Side chains at the interface of a minibinder and a YbjN domain

A tryptophan, its broad ring presented by a helix, marks our site on the YbjN domain-containing protein of Rhodopirellula baltica. Every structure and outcome here is a computed prediction, untested by experiment.

The target: MEPFVPAIWNVLHDGGIQRIEGTIPGDIHVHVSIEYLRERFGDEGDTIIVTLFDCDVFSHRLNNAEHAVSDLTAIANESLTILSTEMEGPLCRVFTGVGVLEVRCDGGAISLDSGRNVSLEELISVAEAYLDEWELRSKSSR

The starting binder, 81 residues long: LRQEIYNTLFDQAPAKFLNFARSTVVKGKAPEDLIGMSFEAGYIKLLNEAADEMIAAGYDEEIVEEVAPLVLEAYRSSFPK

This is the structural model for those sequences.
Amino acid sequence: MEPFVPAIWNVLHDGGIQRIEGTIPGDIHVHVSIEYLRERFGDEGDTIIVTLFDCDVFSHRLNNAEHAVSDLTAIANESLTILSTEMEGPLCRVFTGVGVLEVRCDGGAISLDSGRNVSLEELISVAEAYLDEWELRSKSSR
Amino acid sequence: LRQEIYNTLFDQAPAKFLNFARSTVVKGKAPEDLIGMSFEAGYIKLLNEAADEMIAAGYDEEIVEEVAPLVLEAYRSSFPK
Repeated sequence: MEPFVPAIWNVLHDGGIQRIEGTIPGDIHVHVSIEYLRERFGDEGDTIIVTLFDCDVFSHRLNNAEHAVSDLTAIANESLTILSTEMEGPLCRVFTGVGVLEVRCDGGAISLDSGRNVSLEELISVAEAYLDEWELRSKSSR
Repeated sequence: LRQEIYNTLFDQAPAKFLNFARSTVVKGKAPEDLIGMSFEAGYIKLLNEAADEMIAAGYDEEIVEEVAPLVLEAYRSSFPK
């Protein structure tokens, strides 16, 4: 069984981080643009929000950089893409293609920018449905 | 023989991609050699691996290398965004 927080990041693969709200230490709200998942919900809006509870680490280190950046506005301005994740003890490492985002928190939740709460199971099911449809489209596009 | 190569790649590359995407999104674990790759970058890598497998199986390398970009172009607008 996958740990809950890494699974949130994994289901948002190829998503773009657009905005980050909150304080460290504290709760962090990460607004993710991910059209192929978000559009499958009928609610008005265009982002999925990841809320991370009681974060005491949230920083991004560019490849080859000596130091990580912890300023949330600076991180959001990088327009990072969510890729693979791995755990290093209690630390969740999210690969971004240009670096690694490191997160340590006491859990997370998913919602839409409409205010609707979404379970991890529901989001994974939506992603599965998309990939099943992608498979059908790929066979018909010859 | 050109059409056979096209059809084979057109079948194999999406299958490899779906395995990558499902492993990442549903099972929460990207394949080791695809860690840190976008869906598009992963697809390109997997298409190239399928092409290499065809060459190793004895298909004409020049034809395989000519055809593979055509398969990629056919899928260009289909990647998750």

Each candidate mutates the best binder so far, called the reference. Mutated residues are always the binder's, and the partners they touch are the target's.

1. Is F10M/V25A/D60S likely to strengthen binding? In the first helix, Phe10 rests on Ser141 and Arg142, and Val25 on Val11; the loop residue Asp60 has no lasting partner. Yes, likely, and this becomes the reference. Met10 only grazes Arg142, Ala25 brushes Asn10 and Val11, and Ser60 stays clear, while binder Ser78 gains contacts with Tyr130 and Trp134. Smaller side chains may ease the fit, but no single mutation can be credited.

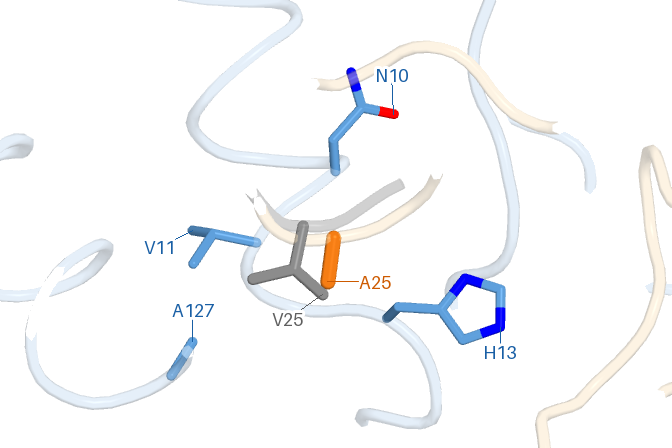
V25A near target Asn10, Val11, His13 and Ala127, with the old side chain gray, the new one orange and target residues blue. Dashes in these pictures mark polar contacts in a single prediction; the text counts only contacts that most of the models share.

2. Were the binder to carry M10H/Y75F, how would it fare? Met10 skims Arg142, and Tyr75, in the third helix, lies against Trp134 and Ser138. Likely better than the reference, so both mutations stay. His10 settles against Arg142, Phe75 keeps Trp134, and binder Ser78 hydrogen-bonds to that tryptophan. A flat imidazole can stack on arginine, which may contribute.

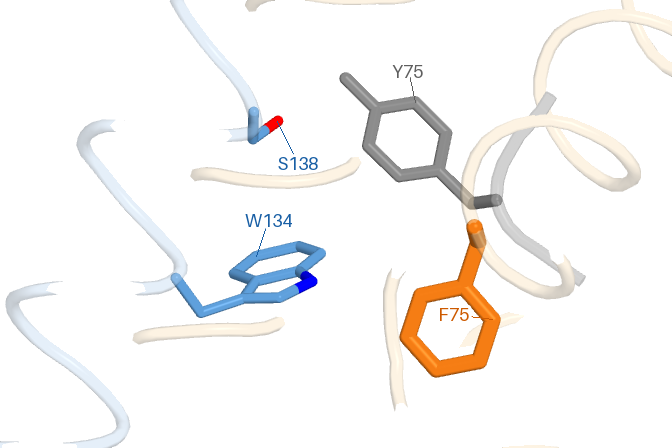
Y75F beside target Trp134 and Ser138.

3. Does P14N/P80G undermine what the reference does well? Pro14, within the first helix, touches Trp134, and Pro80, in the tail, touches Tyr36. No, it is predicted to build on it, and becomes the reference. Asn14 keeps Trp134 and hydrogen-bonds to Ser138, while the Gly80 backbone bonds to Tyr130. Removing the prolines plausibly steadies the helix and frees the tail.

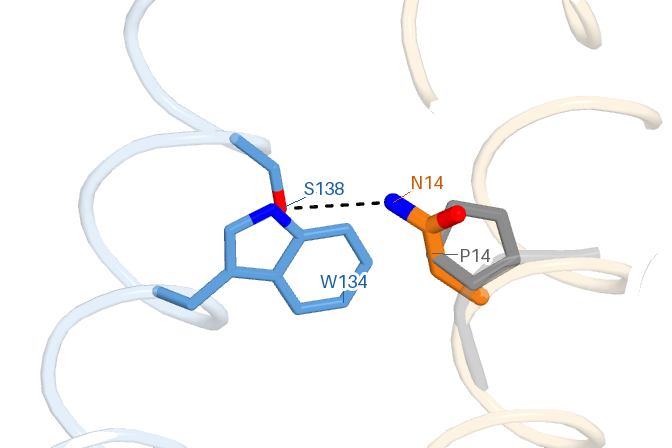
P14N beside target Trp134 and Ser138.

4. With I35F/G80A, would the binder hold on more firmly? The loop residue Ile35 leans on Phe95, and Gly80 bonds to Tyr130. No, about as firmly in the prediction, so the reference stands. Phe35 spreads over Ser84, Thr85, Glu86 and Phe95, and Ala80 adds Tyr36, but binder Lys81 loses its bond to Tyr130. Broader contact need not mean a better design.

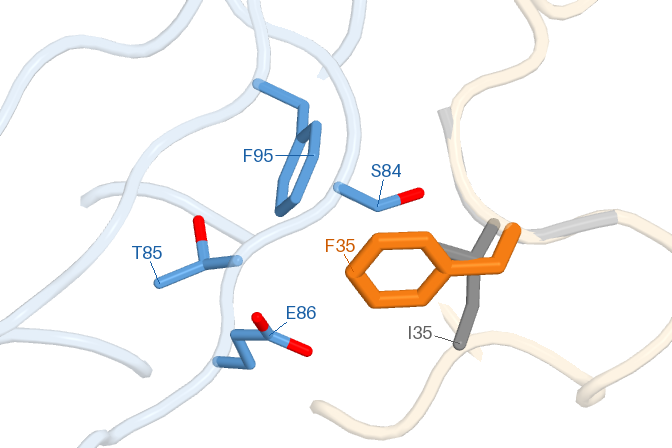
I35F among target Ser84, Thr85, Glu86 and Phe95.

5. Does the A25N/F79Y variant retain less affinity? Ala25 lightly meets Asn10, Val11 and Ile124, while Phe79, in the tail, nestles among Tyr36, Tyr130, Leu131 and Trp134. No, it is expected to retain the same, and is not adopted. Asn25 hydrogen-bonds to the Asn10 backbone, and Tyr79 keeps its packing and bonds to Tyr36. The new bonds may merely repay the cost of shedding water.

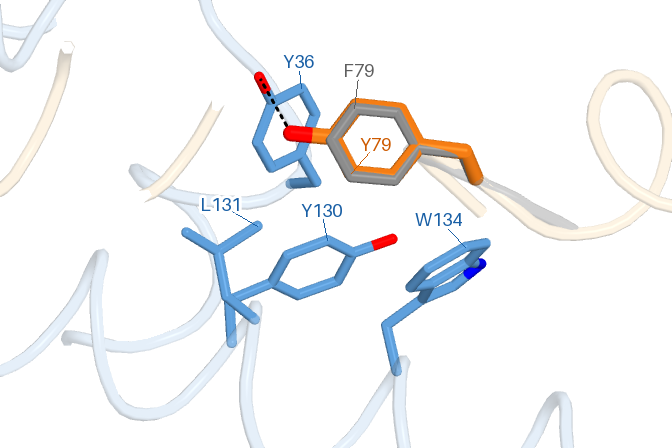
F79Y among target Tyr36, Tyr130, Leu131 and Trp134.

6. True or false: with H10K/K81R, the binder no longer binds as well. His10 lies on Ser138 and Arg142, and the Lys81 backbone bonds to Tyr130. False; predicted binding is just as good, and the reference stays. Lys10 trades those contacts for a hydrogen bond to Ser141. Arg81 keeps the Tyr130 bond, presumably because a backbone bond asks little of the side chain.

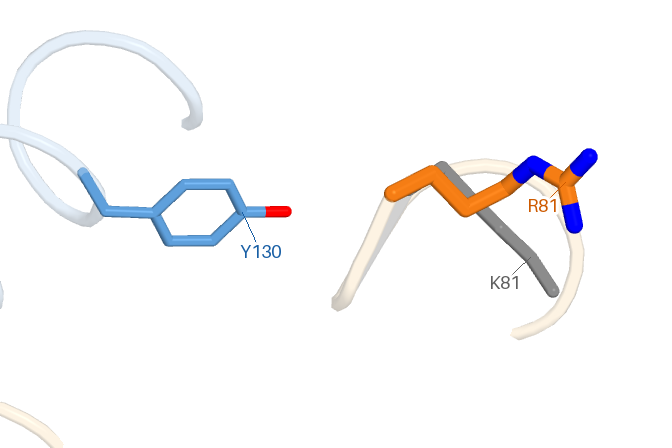
K81R beside target Tyr130.

7. Is L18F/A21L/A25E likely to strengthen binding? Along the first helix, Leu18 covers Leu131, Trp134 and Glu135, Ala21 meets Leu131, and Ala25 sits lightly by Val11. No, it probably weakens it greatly, and is dropped. Phe18 loses Leu131, Leu21 reaches Trp134, Glu25 presses on Val11 and His13, and binder Asn14 comes off Trp134. The added bulk may crowd a closely fitted helix face.

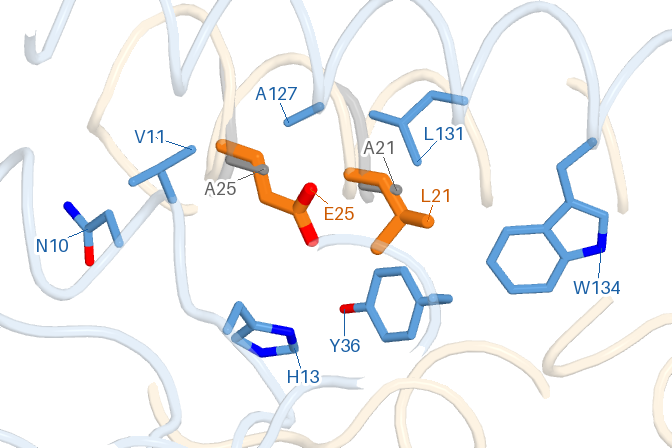
A25E and A21L near target Val11, His13, Leu131 and Trp134.

8. How would a binder carrying S38I/F39L fare? The loop residue Ser38 grazes His13, Asp14 and Leu83; Phe39, in the second helix, rests on His13 and Asp14, with a backbone bond to the latter. Likely worse than the reference, which stays. Ile38 packs against Leu83, and Leu39 keeps the same partners. The contacts do not explain the decline, though the lost aromatic ring could matter.

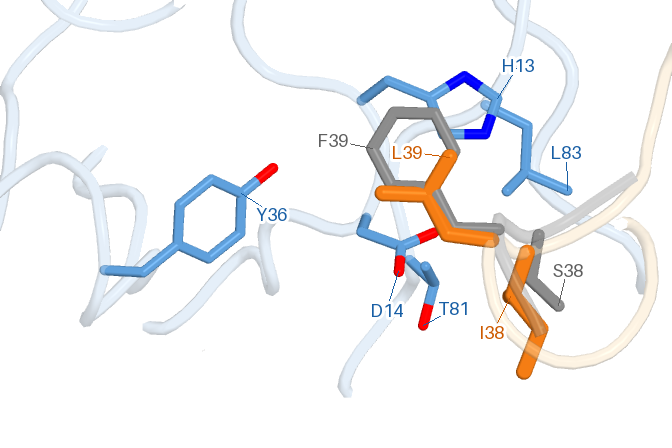
F39L and S38I near target His13, Asp14 and Leu83.

9. Does D11F/T24E undermine what the reference does well? In the first helix, Asp11 forms a salt bridge with Arg142, and Thr24 lies against His13. Yes, in the prediction it undermines it severely, and is discarded. The binder cannot be placed reliably, so new contacts are unknown. Losing the charge pair is one possible cause, and a long acid near His13 another.

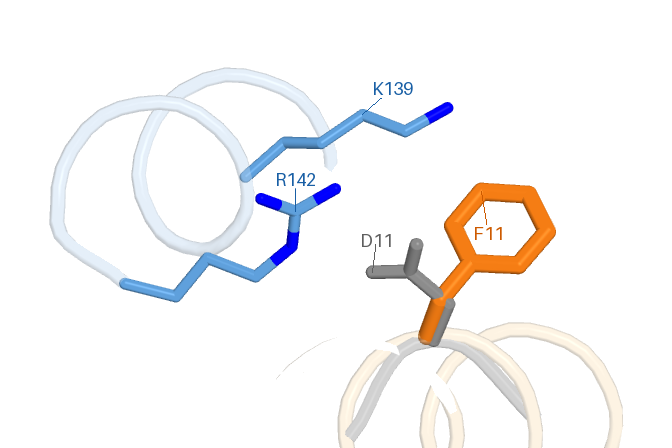
D11F near target Lys139 and Arg142, with the variant laid onto the earlier design's pose.

10. With N7Y/I35N, would the binder hold on more firmly? Asn7, early in the first helix, touches Arg142, and Ile35 touches Phe95. No, its modelled grip is about as firm, and the reference remains. Tyr7 still meets Arg142, while Asn35 swaps nonpolar packing for a hydrogen bond to Ser84. Position 35 seems to accept either chemistry.

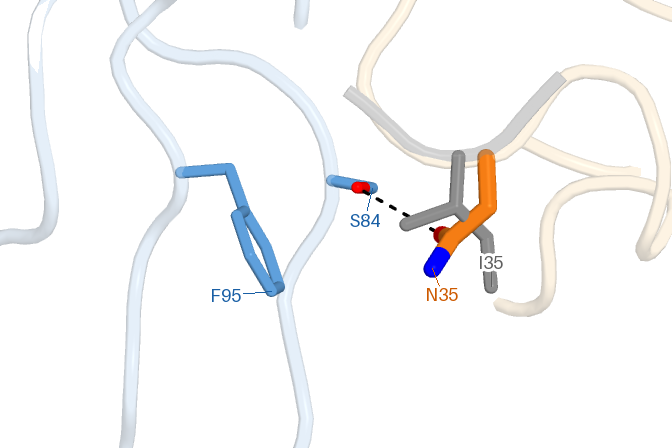
I35N near target Ser84 and Phe95.

11. Does the F20P/S38V variant retain less affinity? Phe20, in the first helix, just reaches His13, and Ser38 skims His13, Asp14 and Leu83. Yes, far less is predicted, and it is set aside. No trustworthy arrangement of the complex emerges. Proline lacks the amide hydrogen a helix needs, making it the likelier culprit, though Val38 is not cleared.

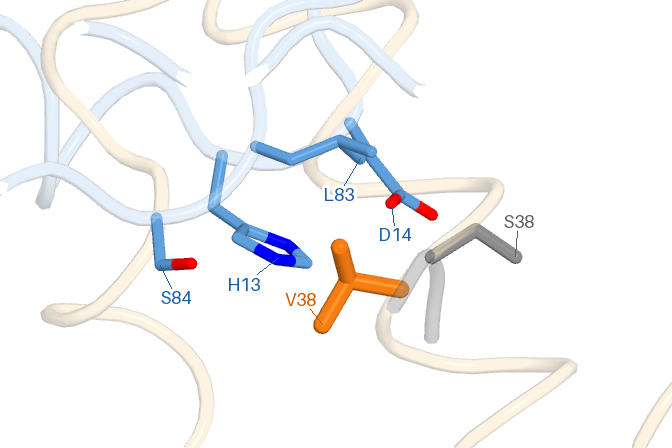
S38V near target His13, Asp14, Leu83 and Ser84, with the variant laid onto the earlier design's pose.

12. True or false: with S38R/F75Y, the binder no longer binds as well. Ser38 makes only glancing contacts, and Phe75 rests on Trp134. False; it is expected to bind just as well, and the reference stands. Arg38 lies along Thr81 and Leu83, hydrogen-bonding to the threonine, and Tyr75 keeps Trp134. Either ring at position 75 appears serviceable.

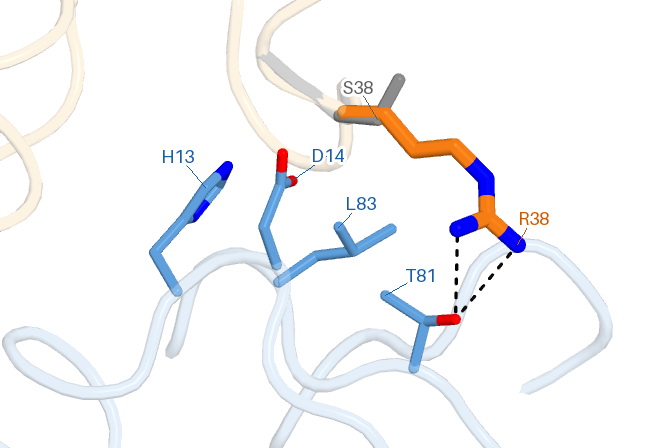
S38R near target His13, Asp14, Thr81 and Leu83.

13. Is D11E/A25F likely to strengthen binding? Asp11 pairs with and packs against Arg142, and Ala25 brushes Asn10, Val11 and Ile124. No, it probably weakens it, and is not kept. Glu11 preserves the salt bridge and Phe25 reaches Val11, Ala127 and Leu131, but binder His10 and Asn14 both lose Ser138. The longer side chains may nudge the helix out of position.

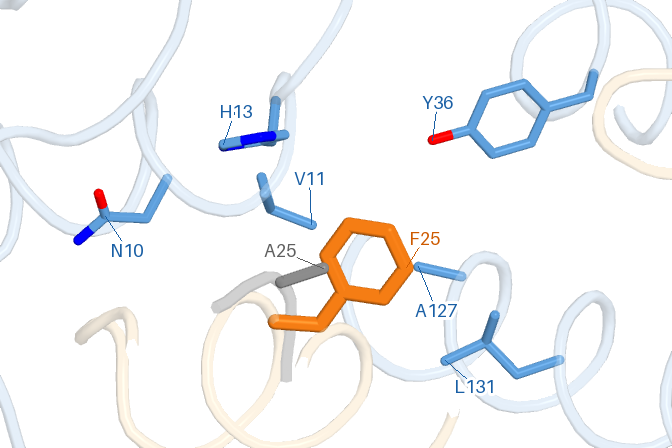
A25F among target Val11, Ala127 and Leu131.

14. Were the binder to carry H10Q/L18A/M37F, how would it fare? His10 touches Ser138 and Arg142, Leu18 spans Leu131, Trp134 and Glu135, and the loop backbone at Met37 bonds to His13. Likely worse than the reference, which remains. Gln10 hydrogen-bonds to Arg142 and Phe37 keeps the backbone bond, but Ala18 only grazes Glu135. Uncovering the nonpolar patch is the most plausible cost.

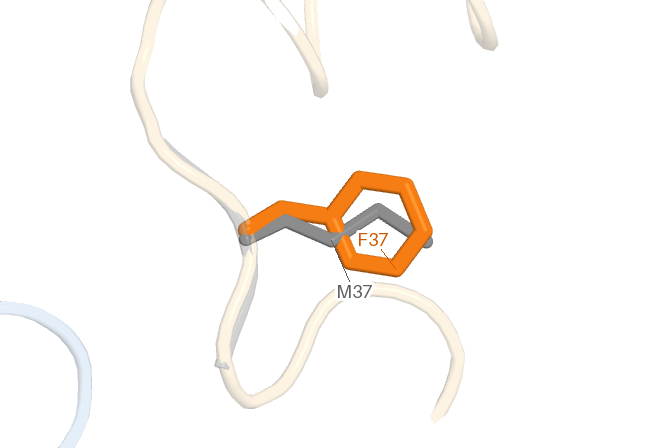
M37F, with no target residue close enough to be drawn.

15. Does F17V/L18P/F20L undermine what the reference does well? Phe17 and Leu18 both press on Trp134, Leu18 also meets Leu131 and Glu135, and Phe20 brushes His13. Yes, the predicted loss is large, and the candidate is dropped. Val17 keeps Trp134, Pro18 retains only Glu135, and Leu20 loses touch, while the salt bridge from binder Arg22 to Glu135 breaks. Proline probably distorts the helix as well as thinning its packing.

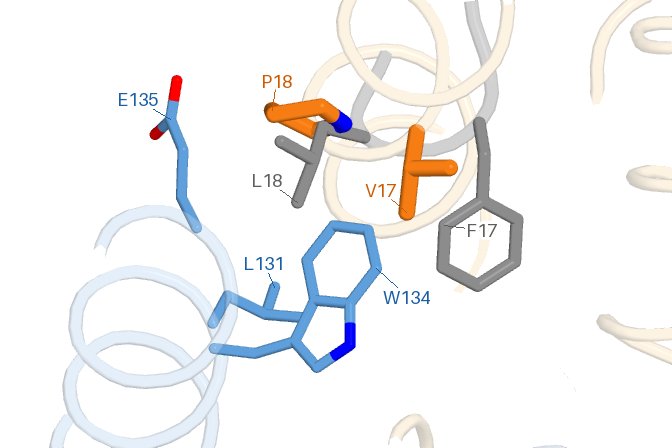
L18P and F17V beside target Leu131, Trp134 and Glu135.

16. With H10Y/N14Y/R22K, would the binder hold on more firmly? His10 touches Ser138 and Arg142, Asn14 meets Trp134 and bonds to Ser138, and Arg22, on the same helix, bridges Asp132 and Glu135. No, less firmly by prediction, so the reference stands. Tyr10 bonds to the Ser138 backbone, but Tyr14 gives up its hydrogen bond to pack on Trp134, Glu135 and Lys139, and Lys22 pairs only with Asp132. The extra packing may not repay those lost polar links.

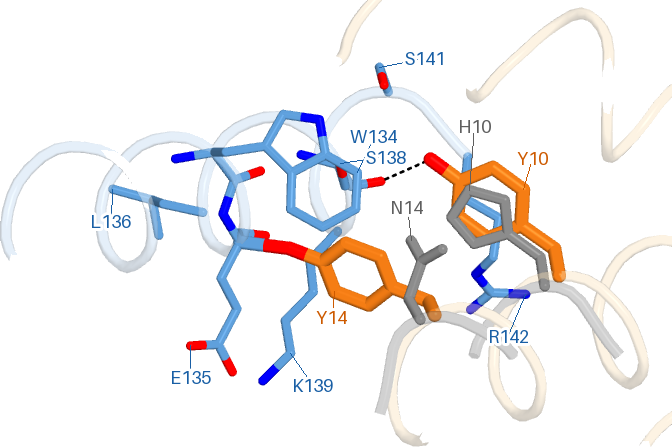
N14Y and H10Y near target Trp134, Glu135, Ser138, Lys139 and Arg142.

The best design is the third candidate, carrying F10H/P14N/V25A/D60S/Y75F/P80G. It is predicted to be far better than the start, with a confidently modelled interface.

Its sequence: LRQEIYNTLHDQANAKFLNFARSTAVKGKAPEDLIGMSFEAGYIKLLNEAADEMIAAGYSEEIVEEVAPLVLEAFRSSFGK

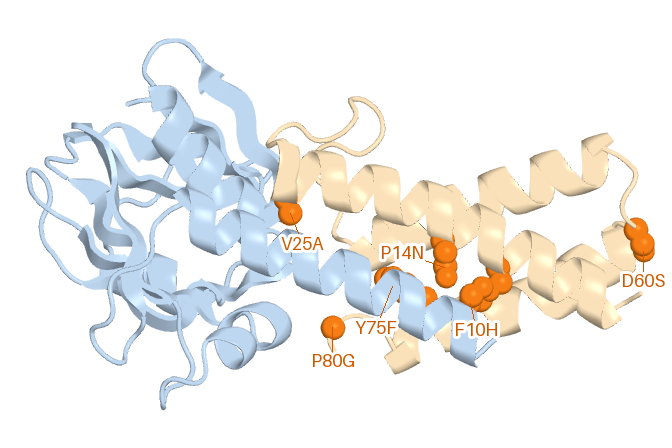
The final complex, with the target pale blue, the binder pale orange and side chains that differ from the start as orange spheres.

What, then, does this target want? Since the mutations come in groups, preferences at single positions remain inferences. The predictions favor nonpolar cover for target Trp134 and Leu131, supplied by binder Phe17, Leu18, a small Ala21 and aromatic rings at 75 and 79. Around that patch they favor polar partners: binder Asp11 and His10 for target Arg142, binder Asn14 for target Ser138, and binder Arg22 for target Asp132 and Glu135. Binder Phe39 rests on target His13 and Asp14, supported by backbone bonds from the preceding loop, while the tail's backbone holds target Tyr130.

Binder positions 7, 35 and 81 appear tolerant, and 25 suits a modest side chain such as alanine or asparagine. The predictions argue against proline in the first helix, extra bulk at 21 and 25, replacing Leu18, and giving up the salt bridges.